Binder mutations against dynein light chain

A cysteine sits in an exposed strand of dynein light chain, the target here, and the starting 91-residue minibinder lays a strand along either side of it. Every structure below is computed rather than measured, as is every judgement of whether a mutation helps, harms or spares binding.

Target sequence: MGENKAEIKDTDMTDEMQKQAVQCALQALEQHSPECNVAANIKREFDRRYSPTWHCVVGRNFSSCVTHETNHFIFAYLGHVALLLFKSS

Starting binder: SKKKKKRRFFSTDELTEEEIERIRKSVLEELGVDDEDVDINIMLSGDDNVIKVRLHYNDGSVSRFVATYKKDDDDDKVVFRIKFKKAKKKR

The two are predicted to dock like this:
Amino acid sequence: MGENKAEIKDTDMTDEMQKQAVQCALQALEQHSPECNVAANIKREFDRRYSPTWHCVVGRNFSSCVTHETNHFIFAYLGHVALLLFKSS
Amino acid sequence: SKKKKKRRFFSTDELTEEEIERIRKSVLEELGVDDEDVDINIMLSGDDNVIKVRLHYNDGSVSRFVATYKKDDDDDKVVFRIKFKKAKKKR
Repeated sequence: MGENKAEIKDTDMTDEMQKQAVQCALQALEQHSPECNVAANIKREFDRRYSPTWHCVVGRNFSSCVTHETNHFIFAYLGHVALLLFKSS
Repeated sequence: SKKKKKRRFFSTDELTEEEIERIRKSVLEELGVDDEDVDINIMLSGDDNVIKVRLHYNDGSVSRFVATYKKDDDDDKVVFRIKFKKAKKKR
């Protein structure tokens, strides 16, 4: 269901926000390199669409412990890279 | 209005939630900060063993720290050694 390459591993976002996160991330992956630029693009779009402050990590080898606002978190794999996107303010 | 917050643990590699929790506690102890006074966000990069730490305090202030870590297998348990960069900071 949804995107070709997306595997949502954990989220508390609404279904609509999840779709926007995946679509935004897949689009950013097509248009930007390296992965830090991808993450920056996703963060900027989410700050614009859903108000600051969003944090985004895109990468293949990381671990994290975060505190996020309820309903504003997603962790997903997009092919071979992982996406962590959350709001913390 | 009040906003609810949740703590979550994520790993693309073999670190367990228990191991990440040990790192979180070690960071708070090293910085001398009570868990209840701050929202701590930690990102560990497995490529260079760097820890980036962000502390969000109840008054709205934010502190940022960078550290390195080593993972040791000592007597069949995993131990994380964390060293903050006081004398030299990488950018």

The binder's first strand pairs with target S64, V66 and H68, and its second with target S63 and C65. Mutations are always in the binder. Each design is compared with the parent sequence, meaning the best one so far.

Is predicted binding better after I42A and S45G, or not?

Prediction: Not. It's much worse, and no reliable complex emerges. In the parent sequence, binder I42 holds the second strand to target S64 and C65 through backbone hydrogen bonds, while binder S45 only grazes target N61. Alanine and glycine both favor strands less than the residues they replace, so either may loosen the pairing.

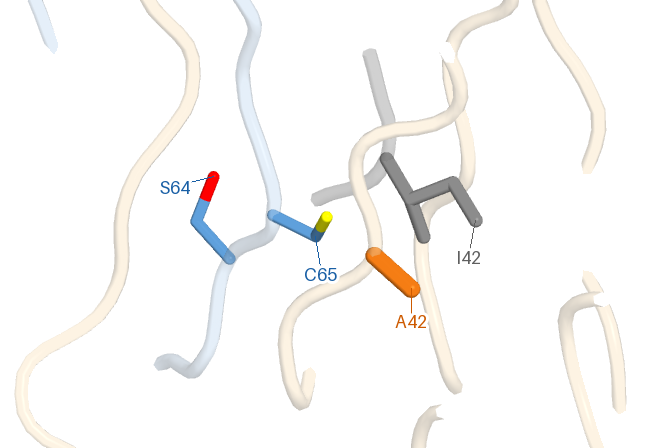
I42A, overlaid on the parent's pose near target S64 and C65, with the old side chain gray, the new one orange and target residues blue. Only one of the repeated predictions is pictured each time, with dashes for its possible hydrogen bonds; a bond that most other predictions lack is treated as absent in the text.

How do T12W, L44Q and R54H alter the way the binder is predicted to recognise the target?

Prediction: Recognition worsens greatly, leaving the binder's placement uncertain. Binder T12 normally hydrogen bonds to the backbone of target F62 and rests against that residue, L44 pairs with target S63, and R54 hydrogen bonds to target H55. Tryptophan may be too bulky for the threonine's place, but any of these mutations could contribute.

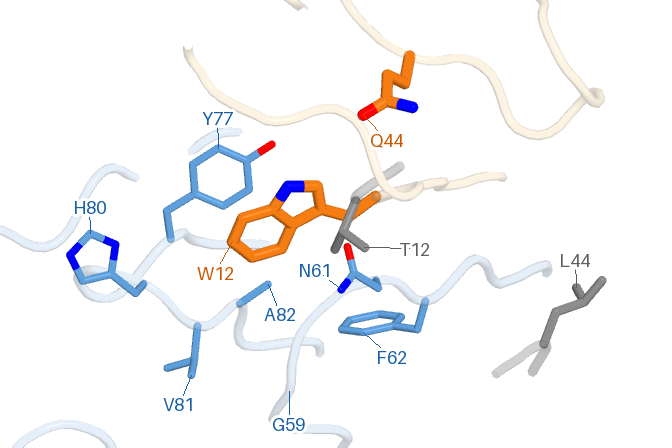
T12W and L44Q, with target residues including N61, F62, Y77 and A82.

Consider R24H with I42H. Is the pair expected to raise, lower, or preserve binding to the target?

Prediction: Lowers it sharply, with no dependable pose. Binder R24, in the helix, only brushes target C65, whereas I42 belongs to the strand pairing. A polar ring at position 42 may unsettle that strand, though the helix mutation could matter too.

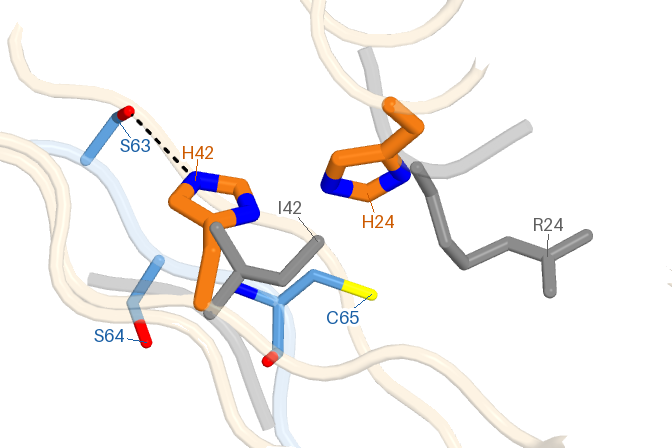
I42H and R24H beside target S63, S64 and C65.

Is the R8K, I42V variant predicted to be a stronger binder than the parent sequence?

Prediction: No, about equivalent, so the parent stays. Binder R8, on the first strand, forms salt bridges with target D10 and D12, hydrogen bonds to H68, and lies against H68 and F73. Lysine keeps the D10 bridge and the packing but gives up D12 and the H68 hydrogen bond. A long, positive side chain seems to be enough. Valine, branched and hydrophobic like isoleucine, retains the backbone bonds at position 42.

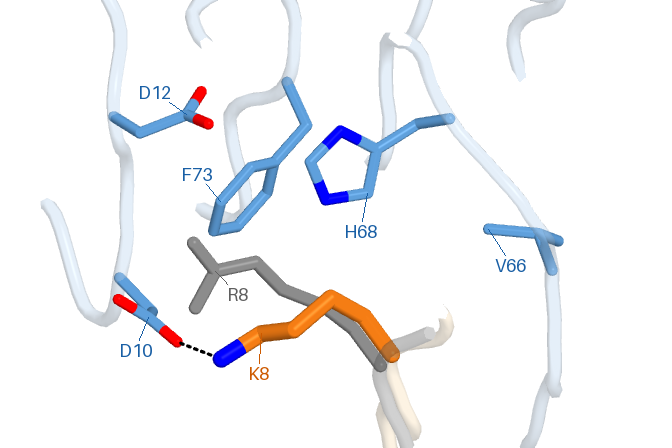
R8K among target D10, D12, V66, H68 and F73.

What's the likely effect of R7I and L44V?

Prediction: Likely a loss in binding, and the complex cannot be placed with confidence. In the parent, binder R7 lies against target C65, and L44 both pairs with and covers target S63. Each strand receives a shorter side chain, which might cover the target less well, but this design cannot separate the two.

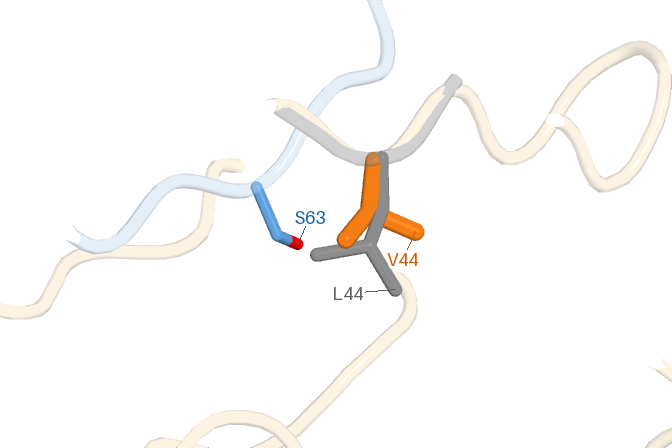
L44V next to target S63.

How do F10V and L15Y change predicted affinity for the target?

Prediction: They probably raise it greatly, and this becomes the parent sequence. Binder F10, on the first strand, sits against the hydrophobic target residues F73, F75 and L84. Valine keeps F73, F75 and the backbone bond to S64, trading L84 for packing on S64. A compact, strand-favoring residue may settle more easily here. Binder Y15, in a loop, skims target S63 just as leucine does. Neither mutation is tested alone, so the credit stays with the pair.

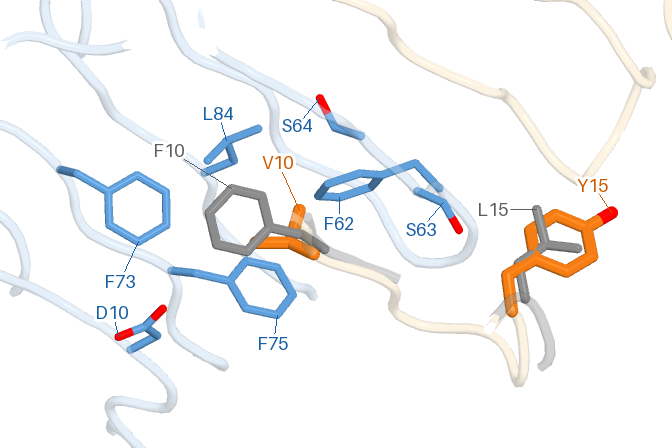
F10V and L15Y, with target residues including S63, S64, F73, F75 and L84.

Is predicted binding better after K5R and M43L, or not?

Prediction: Better, yes, and both mutations carry forward. At binder position 5, arginine keeps lysine's contact with target T67 and adds a hydrogen bond to the target's terminal S89. On the second strand, leucine meets target V57 and F62 as methionine does, and its less flexible side chain may suit that hydrophobic patch. Binder S11 also gains packing against target S63. Either mutation could account for the gain.

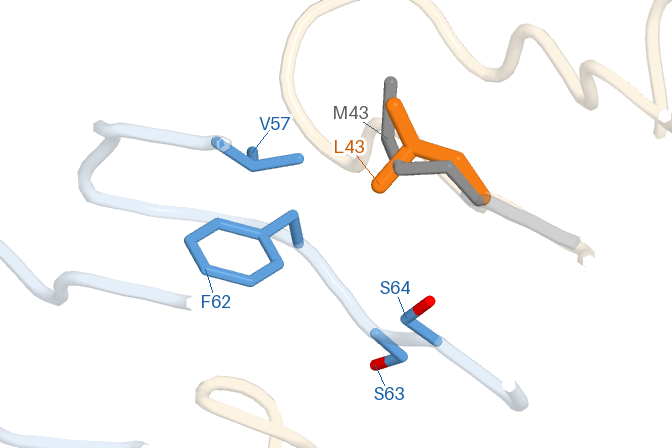
M43L with target V57, F62, S63 and S64.

How do F9L, I20F and R24E alter the way the binder is predicted to recognise the target?

Prediction: Recognition worsens. Binder L9 still touches target C65, and F20 reaches from the helix onto target S63, S64 and C65, which isoleucine scarcely meets. However, E24 largely gives up the C65 contact that R24 makes in this parent. Binder V10 picks up target L84, but R8 loses its bridge to target D12 and N41 leaves target F86. The larger ring may shift the neighboring strands; extra contact need not mean a better fit.

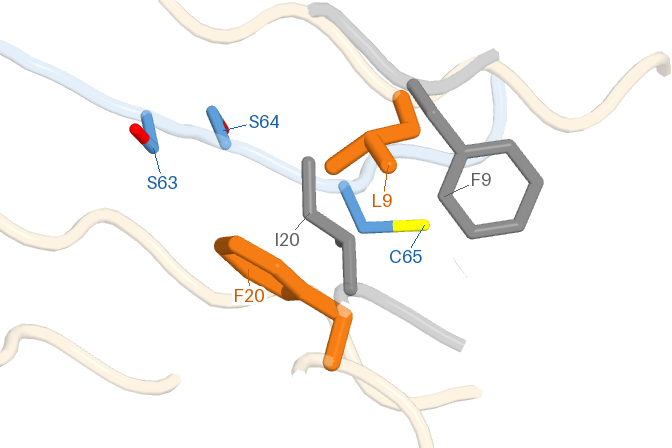
I20F and F9L around target S63, S64 and C65.

Consider R8Y with F9Y. Is the pair expected to raise, lower, or preserve binding to the target?

Prediction: Lowers it. Binder Y8 hydrogen bonds to target D10 and lies against D10 and F73, but it has no charge for salt bridges and loses target H68. Y9 retains phenylalanine's contact with target C65. Elsewhere, binder I20 gains packing while S11, T12 and R24 shed contacts. The missing charge beside the target's aspartates is a plausible cause, though it is not isolated.

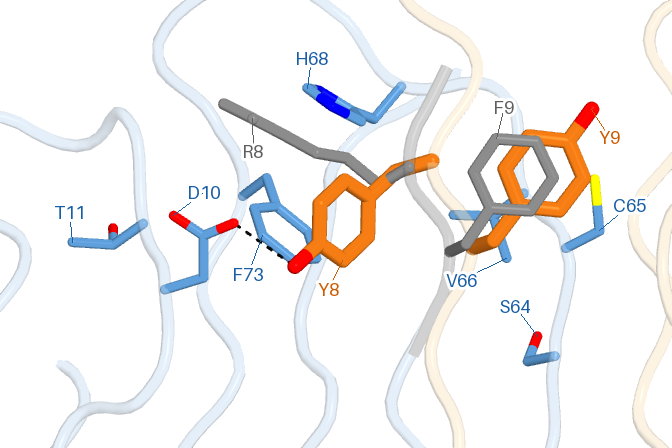
R8Y and F9Y, with target residues including D10, C65, H68 and F73.

Is the K4R, L43H variant predicted to be a stronger binder than the parent sequence?

Prediction: No, weaker. Binder position 4 holds target T70 through its backbone, and arginine preserves that. H43 still meets target V57 and F62 and adds a hydrogen bond to S64, but binder I42 loses its own bond to S64, and S11 its packing on target S63. A polar ring may be a poor match for this hydrophobic patch.

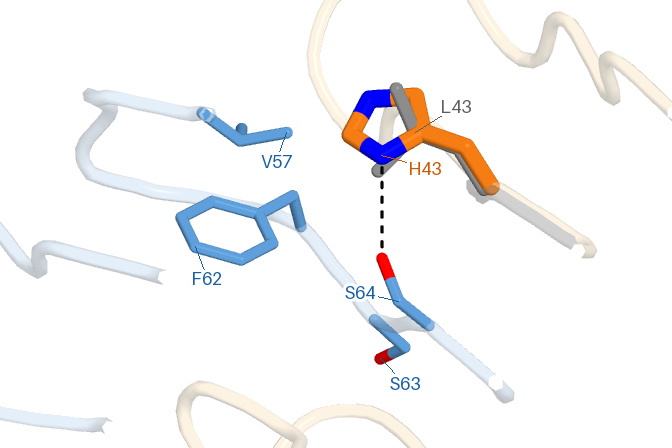
L43H with target V57, F62, S63 and S64.

What's the likely effect of K4N, I20L and H56R?

Prediction: Likely a gain in binding, making this the parent sequence. Binder N4 keeps the backbone bonds to target T70, and L20 settles against target S63, although S11 loses its packing there. On the binder's third strand, H56 has no lasting target contact, whereas R56 touches target S89 and hydrogen bonds to its backbone, as R54 now does too. Arginine's reach and charge may suit the end of the target chain, but the three mutations are only tested together.

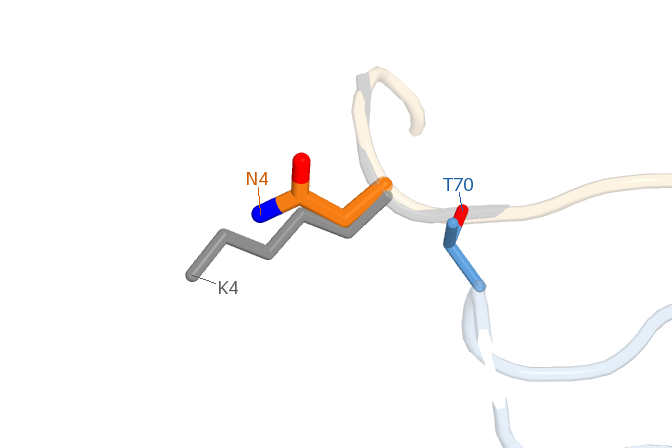
K4N beside target T70.

How do R8S and N41D change predicted affinity for the target?

Prediction: They probably lower it greatly, and no convincing pose remains. Serine is uncharged and too short to replace binder R8 against target D10, D12, H68 and F73. In the parent's second strand, N41 rests on target V66 and F86 and hydrogen bonds to the T67 backbone. Aspartate keeps its shape but adds a charge. This design alone cannot assign the loss.

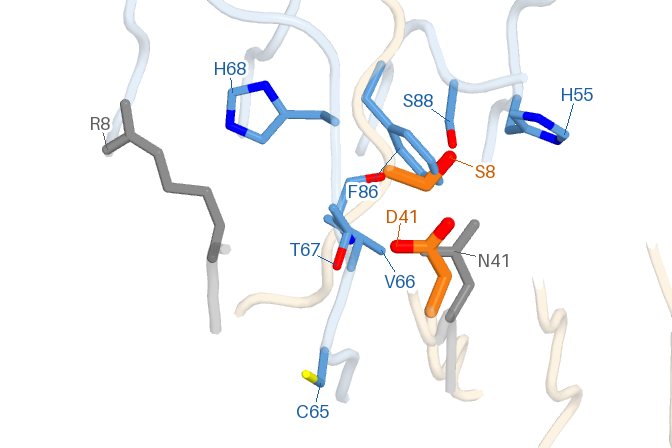
R8S and N41D, overlaid on the parent's pose, with target residues including V66, T67, H68 and F86.

Is predicted binding better after R8S and F9Y, or not?

Prediction: Not. It's far worse, again without a trustworthy complex. Binder Y9 is compatible with target C65 in the earlier design with tyrosine at position 8, so suspicion falls on serine, which offers neither charge nor much packing.

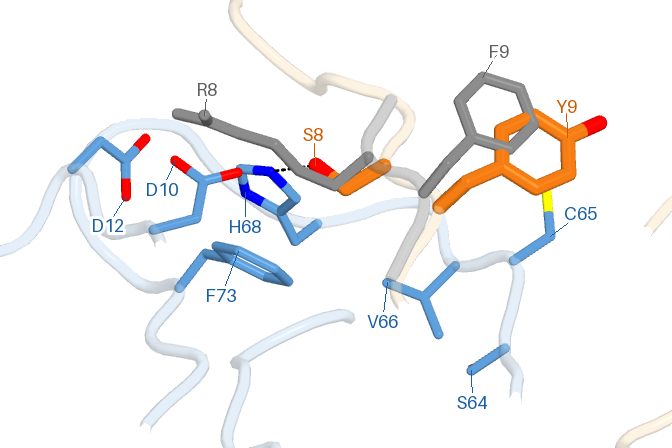
R8S and F9Y, with target residues including D10, D12, C65, H68 and F73.

How do R8S, E14D and R54E alter the way the binder is predicted to recognise the target?

Prediction: Recognition worsens severely, and the pose is unresolved. Binder E14 is a loop residue that hardly reaches target N61 and S63. R54E reverses the charge of a residue bonded to the backbone of target S89. That could hurt, but losing the R8 salt bridges and packing may be explanation enough.

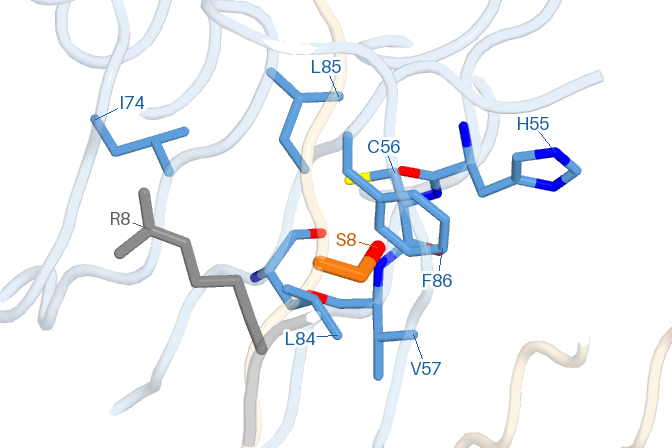
R8S, overlaid on the parent's pose, with target residues including H55, V57, L84 and F86.

Consider N41D with F65Y. Is the pair expected to raise, lower, or preserve binding to the target?

Prediction: Roughly preserves it, and the parent stays. Binder D41 keeps asparagine's contacts with target V66, T67 and F86. Binder position 65, on the fourth strand, makes no sustained target contact with either ring, and R54 moves its hydrogen bond from target S89 to S88. Aspartate's tolerance here points to R8S as the main problem when those two are combined.

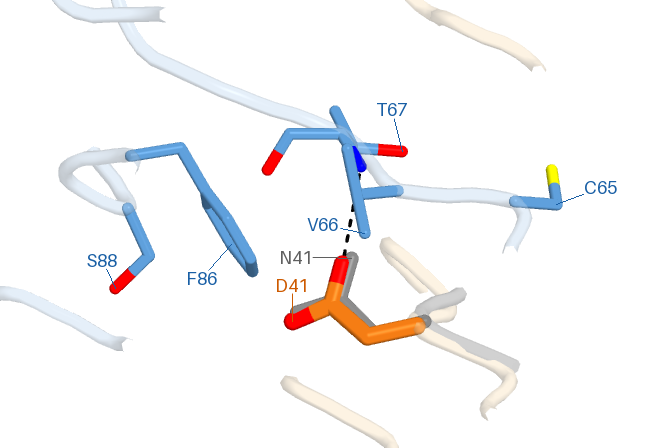
N41D with target C65, V66, T67, F86 and S88.

Is the R7I, L44I variant predicted to be a stronger binder than the parent sequence?

Prediction: No, about equivalent, so neither mutation is kept. Binder I7 leaves target C65 and only brushes V66 and T67, while I44 keeps leucine's pairing and packing with target S63. Binder I42 gains contact with target C65 and I40 bonds to T67, perhaps offsetting the loss of R8's bridge to target D12. The earlier loss with R7I may therefore reflect valine at position 44, although the parent has changed since.

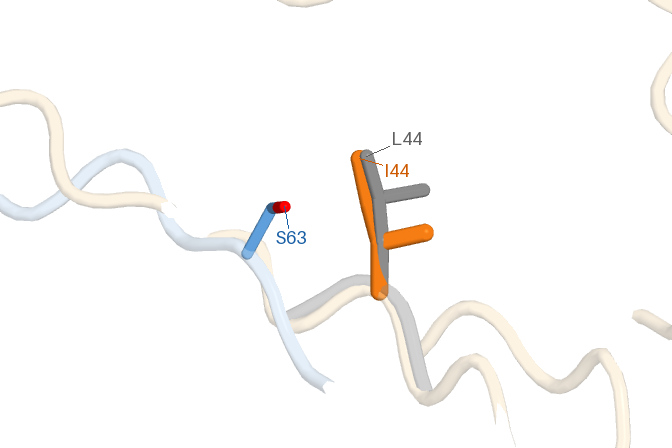
L44I next to target S63.

What's the likely effect of D13G and L44I?

Prediction: Likely no real change, and the parent is retained. Binder D13, in a loop, has no persistent target contact in this parent, and neither does glycine. I44 again pairs with and covers target S63, suggesting that leucine and isoleucine serve equally well.

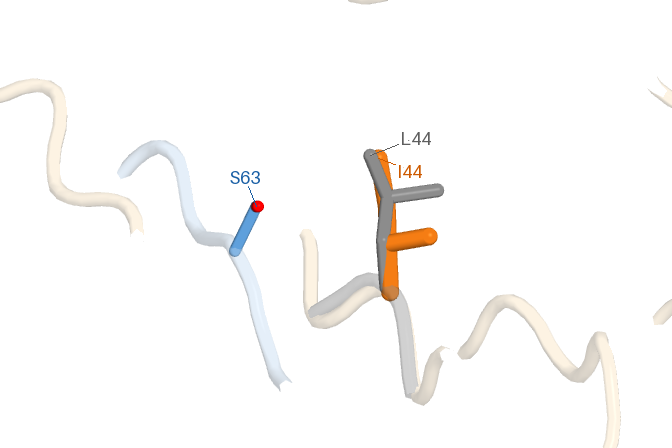
L44I and the neighboring target S63.

How do R8S and L44I change predicted affinity for the target?

Prediction: They probably lower it greatly. Binder S8 merely grazes target S64 and C65, losing the salt bridges, the packing and even the backbone bond to V66. I44 loses its hold on target S63, and binder N41 leaves target F86. Since L44I is tolerated in two other designs, R8S is the likely cause, and its effect appears to spread to the second strand.

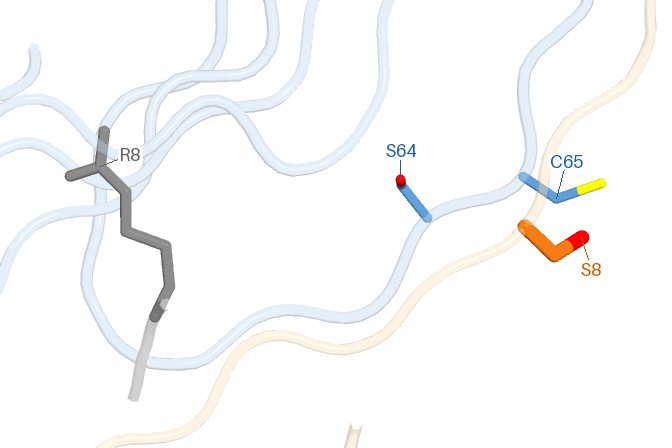
R8S near target S64 and C65, with the parent binder overlaid on the new pose.

The best design overall carries K4N, K5R, F10V, L15Y, I20L, M43L and H56R. It is predicted to bind far better than the starting binder, with a confidently modelled interface.

Final binder: SKKNRKRRFVSTDEYTEEELERIRKSVLEELGVDDEDVDINILLSGDDNVIKVRLRYNDGSVSRFVATYKKDDDDDKVVFRIKFKKAKKKR

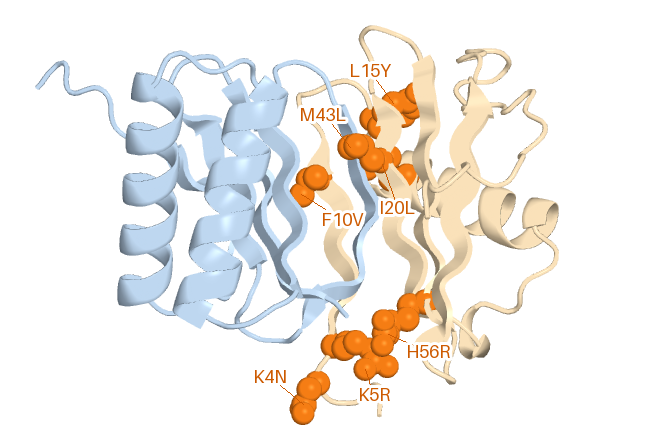
The whole final complex, with the target pale blue, the binder pale orange and side chains that differ from the start as orange spheres.

For this target, the predictions favor two binder strands paired along the stretch from N61 to T70. The clearest side-chain need is a long, positive residue at binder position 8, arginine or lysine, reaching target D10 and lying against H68 and F73. Every design with serine there fares far worse, and the one with tyrosine also loses ground.

Elsewhere, the favored designs use aliphatic side chains: valine at binder position 10 against target F73 and F75, isoleucine or valine at 42, leucine at 43 against target V57 and F62, and leucine or isoleucine at 44 against target S63. They keep threonine at 12 beside target F62, and asparagine or aspartate at 41 beside target V66 and F86. Tyrosine at 15, leucine at 20 and arginines at 5 and 56 accompany predicted gains, though none is tested alone. With the same caution, the predictions argue against histidine at 42 or 43, bulky rings at 12 or 20, glutamine or valine at 44, and alanine or glycine in the second strand.